Engineer: The target is a hemerythrin HHE cation binding domain protein from Campylobacterota: MTIKEYMAHNHKECDELLAQLENEVENENWDEVSKLNEEFKHETLKHFDIEESYLFPMFDEKSANGGCGPTKVMKMEHDQARSIFPKIEEAIKDKDSDRFFGLSESLMILIQQHNSKEEQMLYTMIQNIFNSDNDTIVEKLQSYEF

The starting design is a 75-residue minibinder: DDDDDDEEEDEYFKEVMEKILEKVVELYEGGDVEKFKELMKIVRFIRVKFRGRERIRLYKLLKEMRNIRRALKKQ

Folding the sequences together gives this model.
Amino acid sequence: MTIKEYMAHNHKECDELLAQLENEVENENWDEVSKLNEEFKHETLKHFDIEESYLFPMFDEKSANGGCGPTKVMKMEHDQARSIFPKIEEAIKDKDSDRFFGLSESLMILIQQHNSKEEQMLYTMIQNIFNSDNDTIVEKLQSYEF
Amino acid sequence: DDDDDDEEEDEYFKEVMEKILEKVVELYEGGDVEKFKELMKIVRFIRVKFRGRERIRLYKLLKEMRNIRRALKKQ
Repeated sequence: MTIKEYMAHNHKECDELLAQLENEVENENWDEVSKLNEEFKHETLKHFDIEESYLFPMFDEKSANGGCGPTKVMKMEHDQARSIFPKIEEAIKDKDSDRFFGLSESLMILIQQHNSKEEQMLYTMIQNIFNSDNDTIVEKLQSYEF
Repeated sequence: DDDDDDEEEDEYFKEVMEKILEKVVELYEGGDVEKFKELMKIVRFIRVKFRGRERIRLYKLLKEMRNIRRALKKQ
């Protein structure tokens, strides 16, 4: 398994969690919504944290010309996504399905565009630069504590 | 090769949308709210398999399906 494959699979896992969460909101299963939102939030924030604390600094160090480039944009988009979670939590607390779905639309659009840029460009660059260290890095990603 | 792949994905998505819309009409006319909610769940997971404009189109369809489901509940 490659670095790129692991990180893209993690994107898919988070997308599936959001779909499950939306389904429980559709069915008004509010206890399950709360549990799934905690899981979705945790996995999403963990994904951002491992990139910001490990992958992006490693990439920036090796890519001196890239230090003005993609990881800064990715971090900014992570912060935009982070700002949505408290609003989602308020909608769930209020059992407000319509507000939830407006927020989940915003989050889905943001994350989809973000993930596409990572998978098509940034993860490919990381994979190419760190291909000889692939197994060590993937083991670190798999064991990451958040 | 890219043209063939893109055209096949467009045709595949078009077929997926046609099948979904046929089922939406069928379940709306039948008045089966629980099966309609099951279809919405299926469409949500289909959405995960697409990217870009296709994913957004499926999200917009889900918004319309939510309105339709609400209309079924009032019957």

Where do they meet?

Analyst: The binder's second and third helices, and the loop between them, lie against a helical face of the target. That face carries acidic Asp15, Glu22, Glu26, Asp98, Glu105 and Glu119, polar Asn23 and Gln112, and nonpolar Ala19, Phe101 and Met108. All structures and binding effects here are computed estimates, which experiments would have to confirm.

Engineer: With the starting design as the reference, what do the binder mutations Arg44Phe, Tyr59Asn, Lys63Tyr and Arg66Tyr do?

Analyst: The mutant comes out far behind in the prediction. In the reference, Arg44, Lys63 and Arg66 form salt bridges to target Glu22, Glu26 and Glu105, while Tyr59 hydrogen-bonds to the target backbone. The mutant cannot be placed reliably, perhaps because so much charge pairing disappears at once.

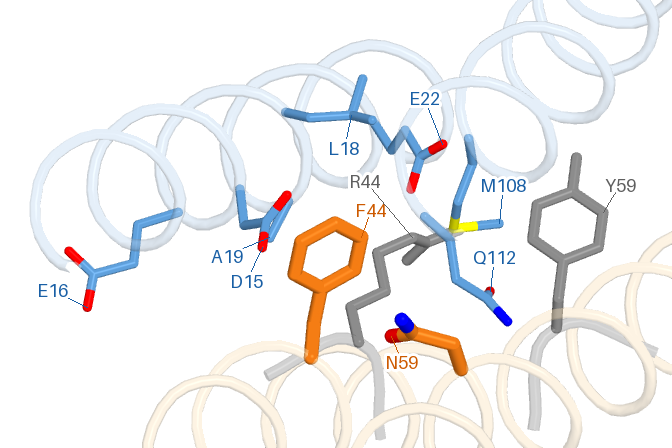
Arg44Phe and Tyr59Asn near target Ala19, Glu22 and Met108, with old side chains gray, new ones orange and target residues blue. These views use one predicted model apiece and draw its polar contacts as dashes; some don't hold up in repeat predictions, and the text doesn't count them.

Engineer: What about Met40Ile, Arg44Tyr, Phe45Leu and Arg55Lys?

Analyst: This one also falls far behind. Tyr44 touches target Glu22 and Asn23 but cannot form arginine's salt bridges. Leu45 loses phenylalanine's contact with target Ala19 and Gln20, and Ile40 only grazes the surface. Lys55 still pairs with target Asp15 but drops the hydrogen bond to Gln112. Any of these losses could contribute.

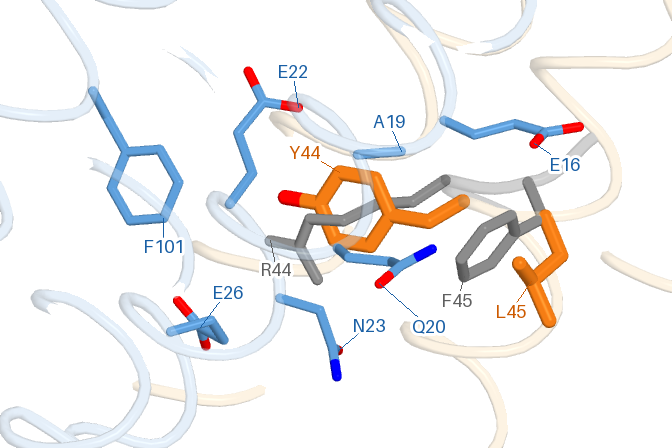
Arg44Tyr and Phe45Leu beside target Ala19, Gln20, Glu22 and Asn23.

Engineer: And Lys19Glu with Lys74Ala?

Analyst: The prediction is about level. These positions, in the binder's first and third helices, make no lasting target contact before or after.

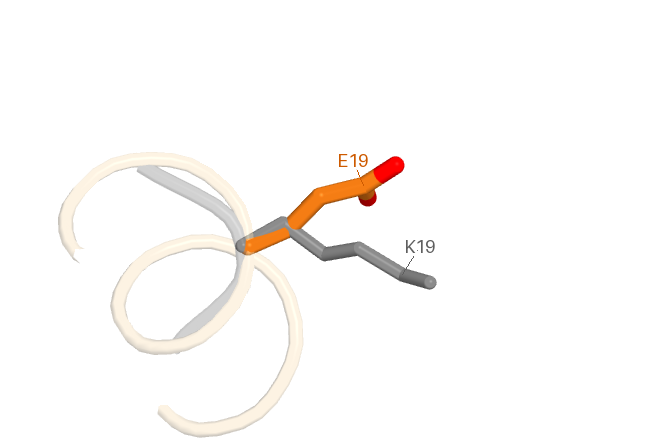
Lys19Glu, with no target residue near enough to draw.

Engineer: How do Arg47His and Gly52His fare?

Analyst: They come out far behind. In the loop, His52 hydrogen-bonds to target Gln112 and Glu119, where glycine offered only its backbone to Gln112. But His47 touches target Met108 instead of pairing with Glu22, and binder Arg51 loses target Glu119. The new contacts apparently do not make up for the lost salt bridges.

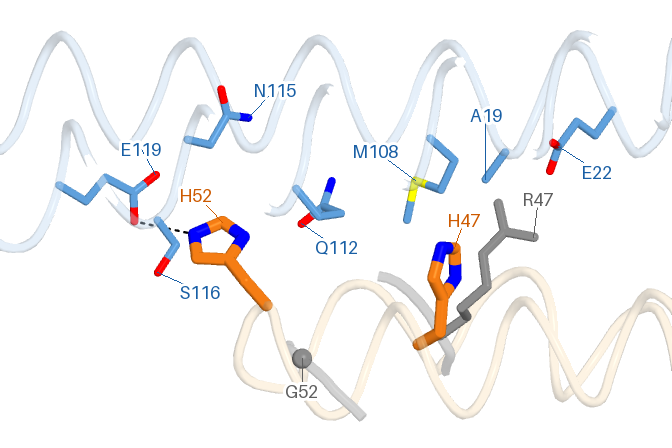
Gly52His and Arg47His among target Glu22, Met108, Gln112 and Glu119.

Engineer: What happens with Lys37His and Met40Lys?

Analyst: The prediction puts them far behind, with no dependable pose. In the reference's second helix, Lys37 brushes target Asn27 and Met40 rests against target Glu26. A lysine near that acid sounds attractive, so the contacts leave this result unexplained.

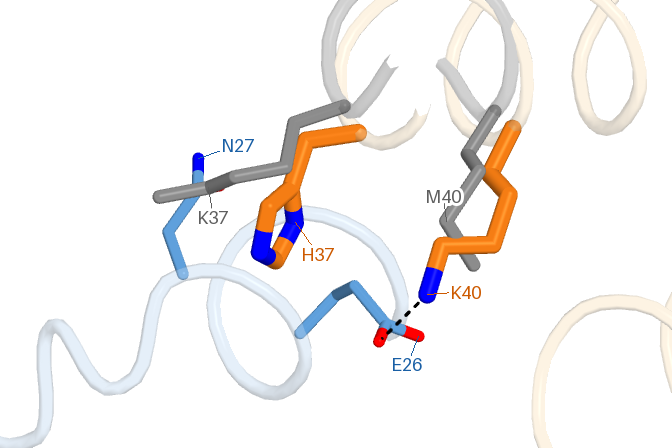
Met40Lys and Lys37His near target Glu26 and Asn27.

Engineer: Take Lys41Leu, Arg44Thr, Phe45Met and Arg69Lys.

Analyst: That mutant comes out ahead in the prediction and becomes the reference. Thr44 gives up the salt bridges to target Glu22 and Glu26, but sits against Ala19 and hydrogen-bonds to Asn23. Leu41 extends its contact from target Asn23 to Glu26 and Asn27. Met45 keeps target Ala19, and Lys69 keeps the bridge to Glu26. A closer fit around Asn23 may help, though no mutation can be credited alone.

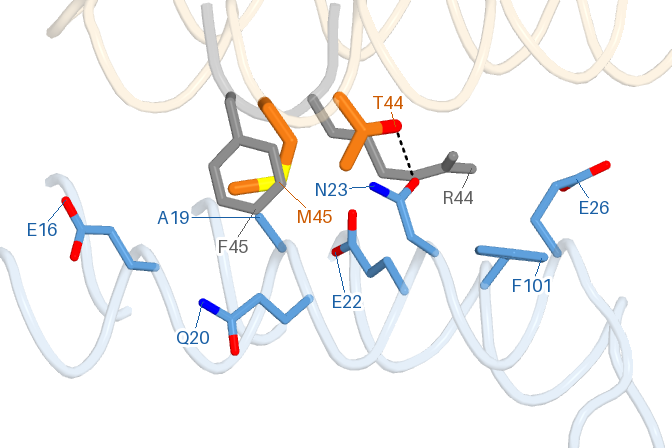
Arg44Thr and Phe45Met beside target Ala19, Glu22, Asn23 and Glu26.

Engineer: On that background, what about Asp4Gly and Tyr59Thr?

Analyst: Ahead again, so both are carried forward. Position 4 stays clear of the target. In the third helix, Thr59 touches target Glu105 but gives up tyrosine's hydrogen bonds to Ser104 and the nearby backbone. Binder Arg47 now reaches target Met108, so the smaller residue may let the helices settle better.

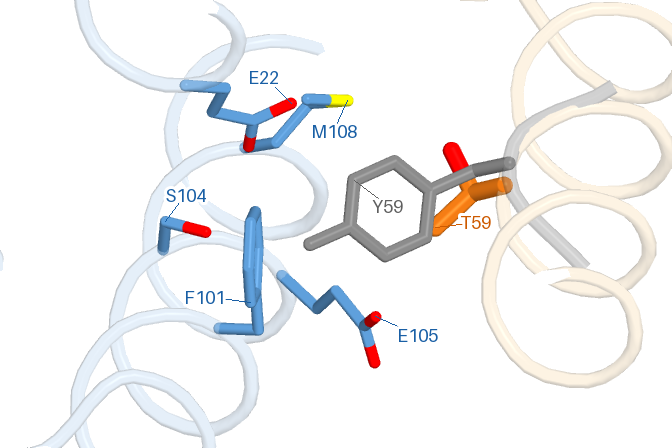
Tyr59Thr near target Phe101, Ser104, Glu105 and Met108.

Engineer: And Met45Leu with Arg66Trp?

Analyst: The pair lands far behind, without a trustworthy pose. Met45 lies against target Ala19 in the reference, and Arg66 against target Phe101. Tryptophan might seem a natural partner for that ring, but it adds bulk and removes a positive charge near target Glu26. Branched leucine may also fit less well.

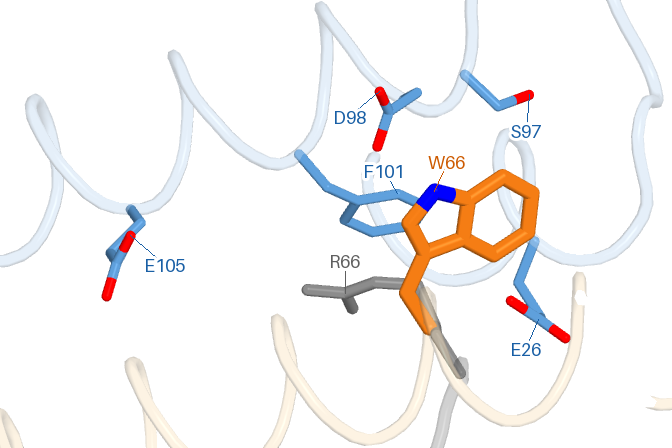
Arg66Trp near target Glu26, Asp98 and Phe101.

Engineer: How about Thr44His, Arg55Tyr, Arg66Lys and Lys69Tyr?

Analyst: Far behind, and the placement is again uncertain. Rings replace the threonine bonded to target Asn23 and the residues paired with target Asp15 and Glu26, while lysine replaces the arginine against Phe101. Crowding and lost charge are both plausible causes.

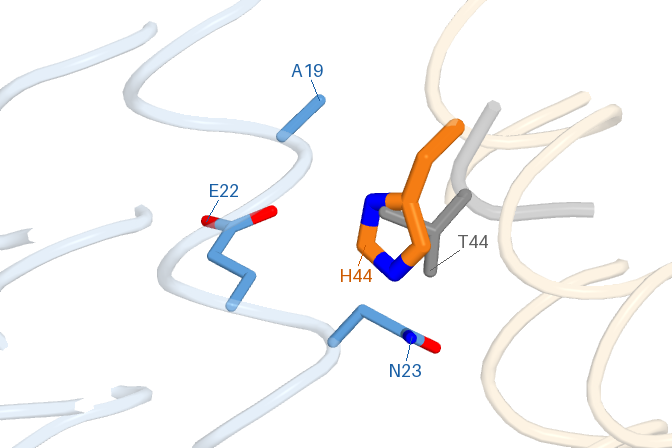
Thr44His beside target Ala19, Glu22 and Asn23.

Engineer: What of Leu41Ser, Thr44Phe, Arg47Gln and Lys69Tyr?

Analyst: In the prediction, these trail far behind. Phe44 spreads across target Glu22, Asn23, Glu26 and Phe101 but cannot keep threonine's hydrogen bond. Ser41 bonds to target Asn23 yet covers less than leucine. Gln47 reduces the salt bridge with target Glu22 to a hydrogen bond, and Tyr69 hardly reaches Glu26. Extra aromatic contact seems poor compensation.

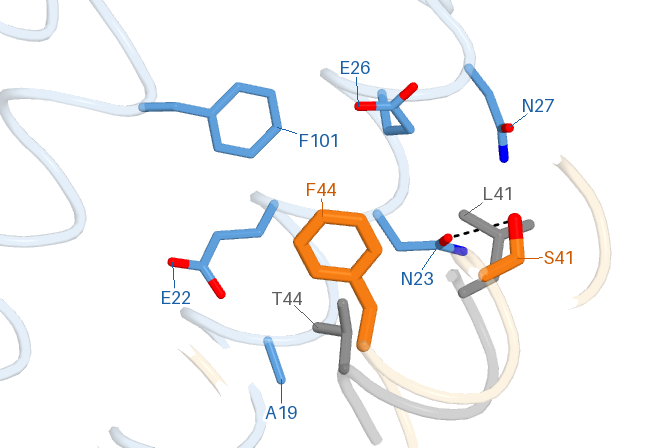
Thr44Phe and Leu41Ser near target Glu22, Asn23, Glu26 and Phe101.

Engineer: Do Asp2Pro and Met17Leu change anything?

Analyst: The prediction hardly moves. Neither the binder's N-terminal position nor this first-helix position holds a target contact, with either residue.

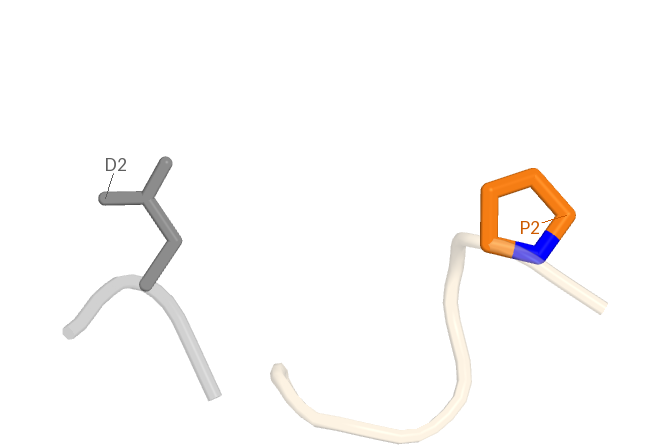
Asp2Pro, with the old binder overlaid on the new pose and no target residue close enough to draw.

Engineer: What about Arg66Asn and Lys69Ile?

Analyst: They come out far behind, and no pose is reliable. Arg66 had covered target Phe101, and Lys69 had paired with target Glu26. Both replacements are shorter and neutral, which suggests this end of the third helix needs reach and positive charge.

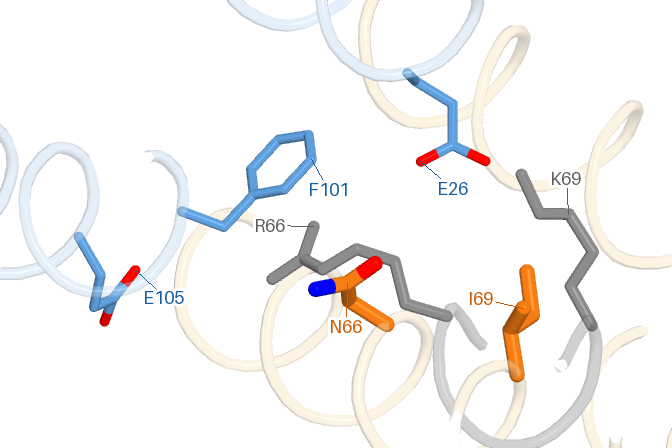
Arg66Asn and Lys69Ile near target Glu26, Phe101 and Glu105.

Engineer: And Met40Ile with Arg55Ala?

Analyst: This mutant comes out ahead and is the new reference. Ile40 keeps methionine's contact with target Glu26. Ala55 gives up target Asp15 and Met108 but still touches Gln112. Meanwhile binder Ile56 gains target Ile109 and Gln112, and binder Val48 gains target Glu16. Trimming the arginine may allow a closer approach, although the two mutations are not separated.

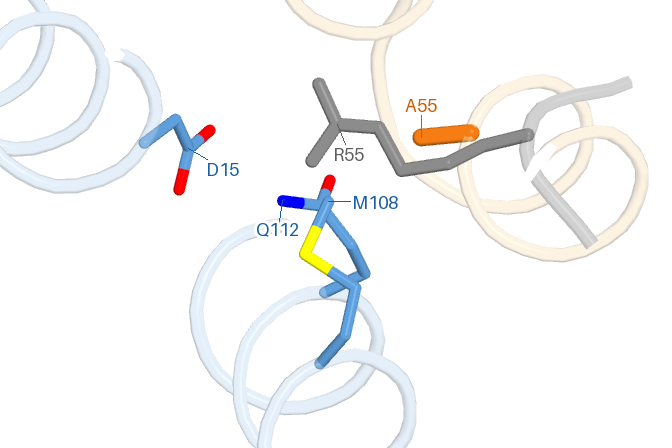
Arg55Ala near target Asp15, Met108 and Gln112.

Engineer: How do Met45Ile, Arg47Met, Ala55Lys and Lys63His compare?

Analyst: They finish far behind in the prediction. Lys55 restores a salt bridge to target Asp15, but Met47 loses the one to Glu22, and His63 makes a hydrogen bond in place of the one to Glu105. Ile45 leaves target Ala19. Binder Gly52 and Ile56 also lose target Gln112 and Ile109, respectively, consistent with a looser fit.

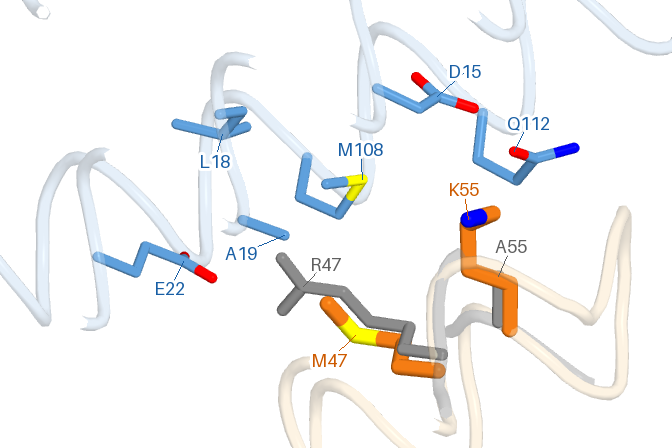
Ala55Lys and Arg47Met among target Asp15, Glu22, Met108 and Gln112.

Engineer: What about Leu41Lys and Arg51Lys?

Analyst: It is roughly a tie, so neither is kept. Lys41 covers the same target residues as leucine and adds a hydrogen bond to Asn27, though binder Thr44 loses its bond to target Asn23. Lys51 keeps target Glu119 but drops Asp15. Lysine's long stem can apparently stand in for leucine.

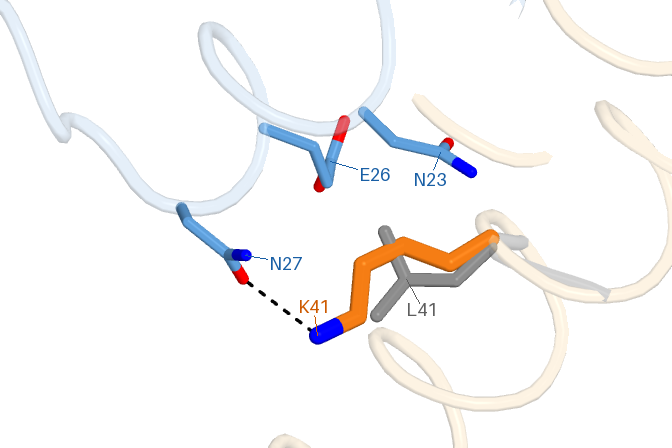
Leu41Lys beside target Asn23, Glu26 and Asn27.

Engineer: And Ala55Asp with Lys69Gln?

Analyst: The prediction places this mutant behind. Asp55 touches target Met108 and Gln112 but brings a negative charge close to Asp15. Gln69 hydrogen-bonds to target Glu26 where lysine made a salt bridge, and binder Gly52 loses its bond to target Gln112. Both mutations plausibly worsen the charge match.

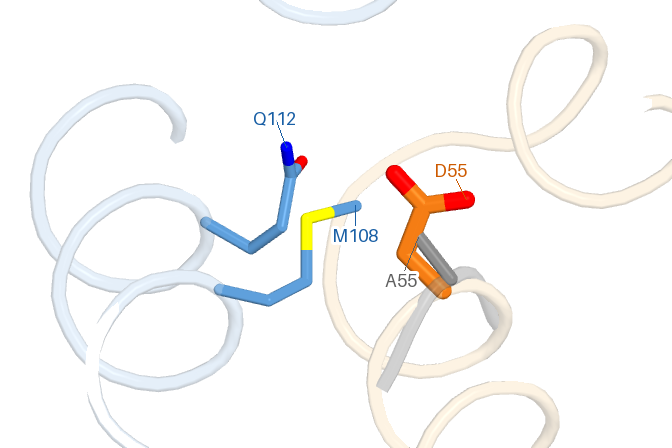
Ala55Asp near target Met108 and Gln112.

Engineer: What do Ile40Ala and Thr44Pro do?

Analyst: They come out behind. Ala40 only skims target Glu26, which isoleucine contacted steadily. Pro44 keeps target Ala19 but loses Asn23, and proline, lacking a backbone NH, may also strain the second helix.

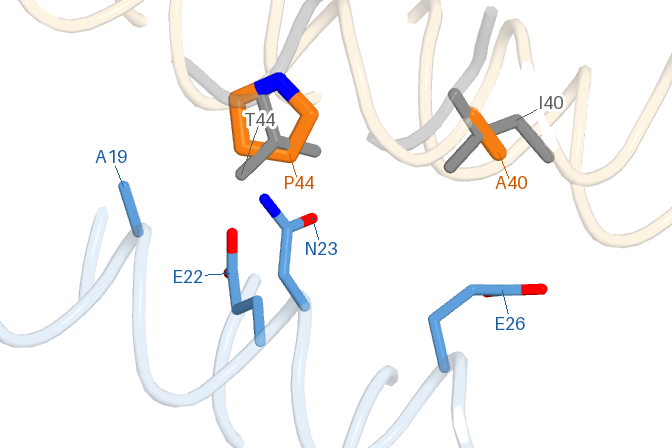
Thr44Pro and Ile40Ala near target Ala19, Asn23 and Glu26.

Engineer: How about Glu15Arg and Lys63Arg?

Analyst: Neither ahead nor behind to speak of. Binder position 15 stays off the interface, and Arg63 preserves lysine's salt bridge to target Glu105.

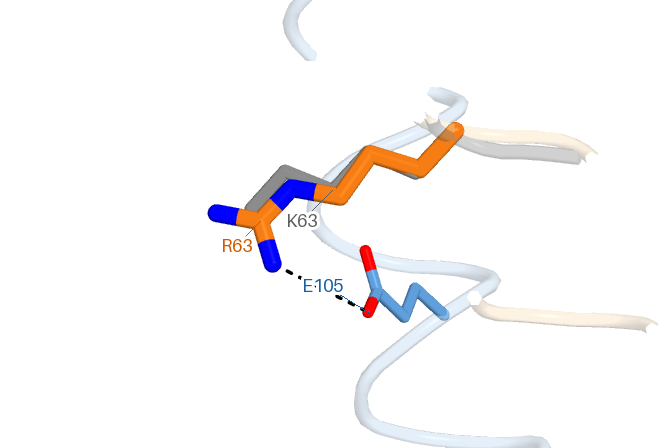
Lys63Arg beside target Glu105.

Engineer: And Arg51Thr with Lys63Asn?

Analyst: About even in the prediction. Thr51 loses the salt bridges to target Asp15 and Glu119 and merely grazes Gln112. Asn63 exchanges its bridge for hydrogen bonds to target Glu105 and the backbone of Phe101. These charges appear dispensable, at least when swapped together.

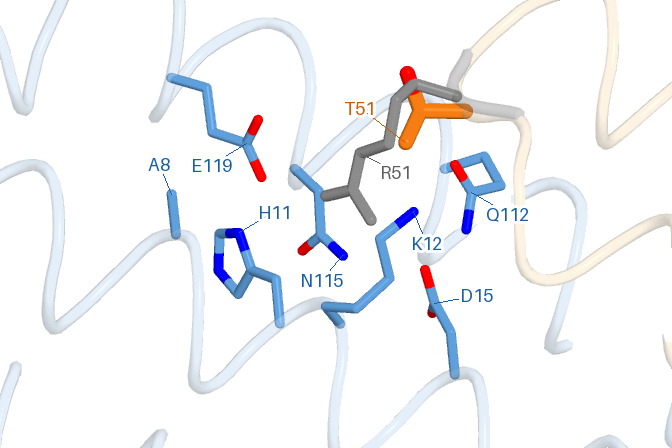
Arg51Thr near target Asp15, Gln112 and Glu119.

Engineer: Which design is best overall?

Analyst: The reference carrying Asp4Gly, Met40Ile, Lys41Leu, Arg44Thr, Phe45Met, Arg55Ala, Tyr59Thr and Arg69Lys. It comes out far ahead of the start in the prediction, with a confidently modelled interface: DDDGDDEEEDEYFKEVMEKILEKVVELYEGGDVEKFKELILIVTMIRVKFRGREAIRLTKLLKEMRNIKRALKKQ

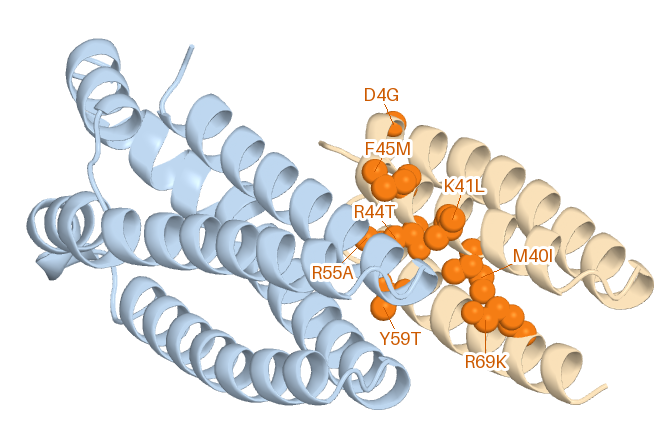
The final complex, with the target pale blue, the binder pale orange and side chains that differ from the start as orange spheres.

Engineer: So what does this target want from a binder?

Analyst: The predictions favor compact residues in the middle of the interface, supported by selected positive charges. Binder Arg47 pairs with target Glu22, Arg66 and Lys69 with target Glu26, and Arg70 with target Asp98. Every mutant removing the charge at 47, 66 or 69 falls behind, though always alongside other mutations. Binder positions 51 and 63 tolerate neutral polar residues.

The favored compact set is binder Thr44 by target Ala19 and Asn23, Gly52 and Ala55 by target Gln112, and Thr59 by target Glu105 and Met108. Around it, binder Ile40, Met45 and Ile56 supply nonpolar contact, and position 41 takes leucine or lysine.

The predictions argue against rings at binder positions 44, 66 and 69, proline at 44, and an acid at 55 near target Asp15. Adding a contact or salt bridge is not enough if the neighboring fit suffers.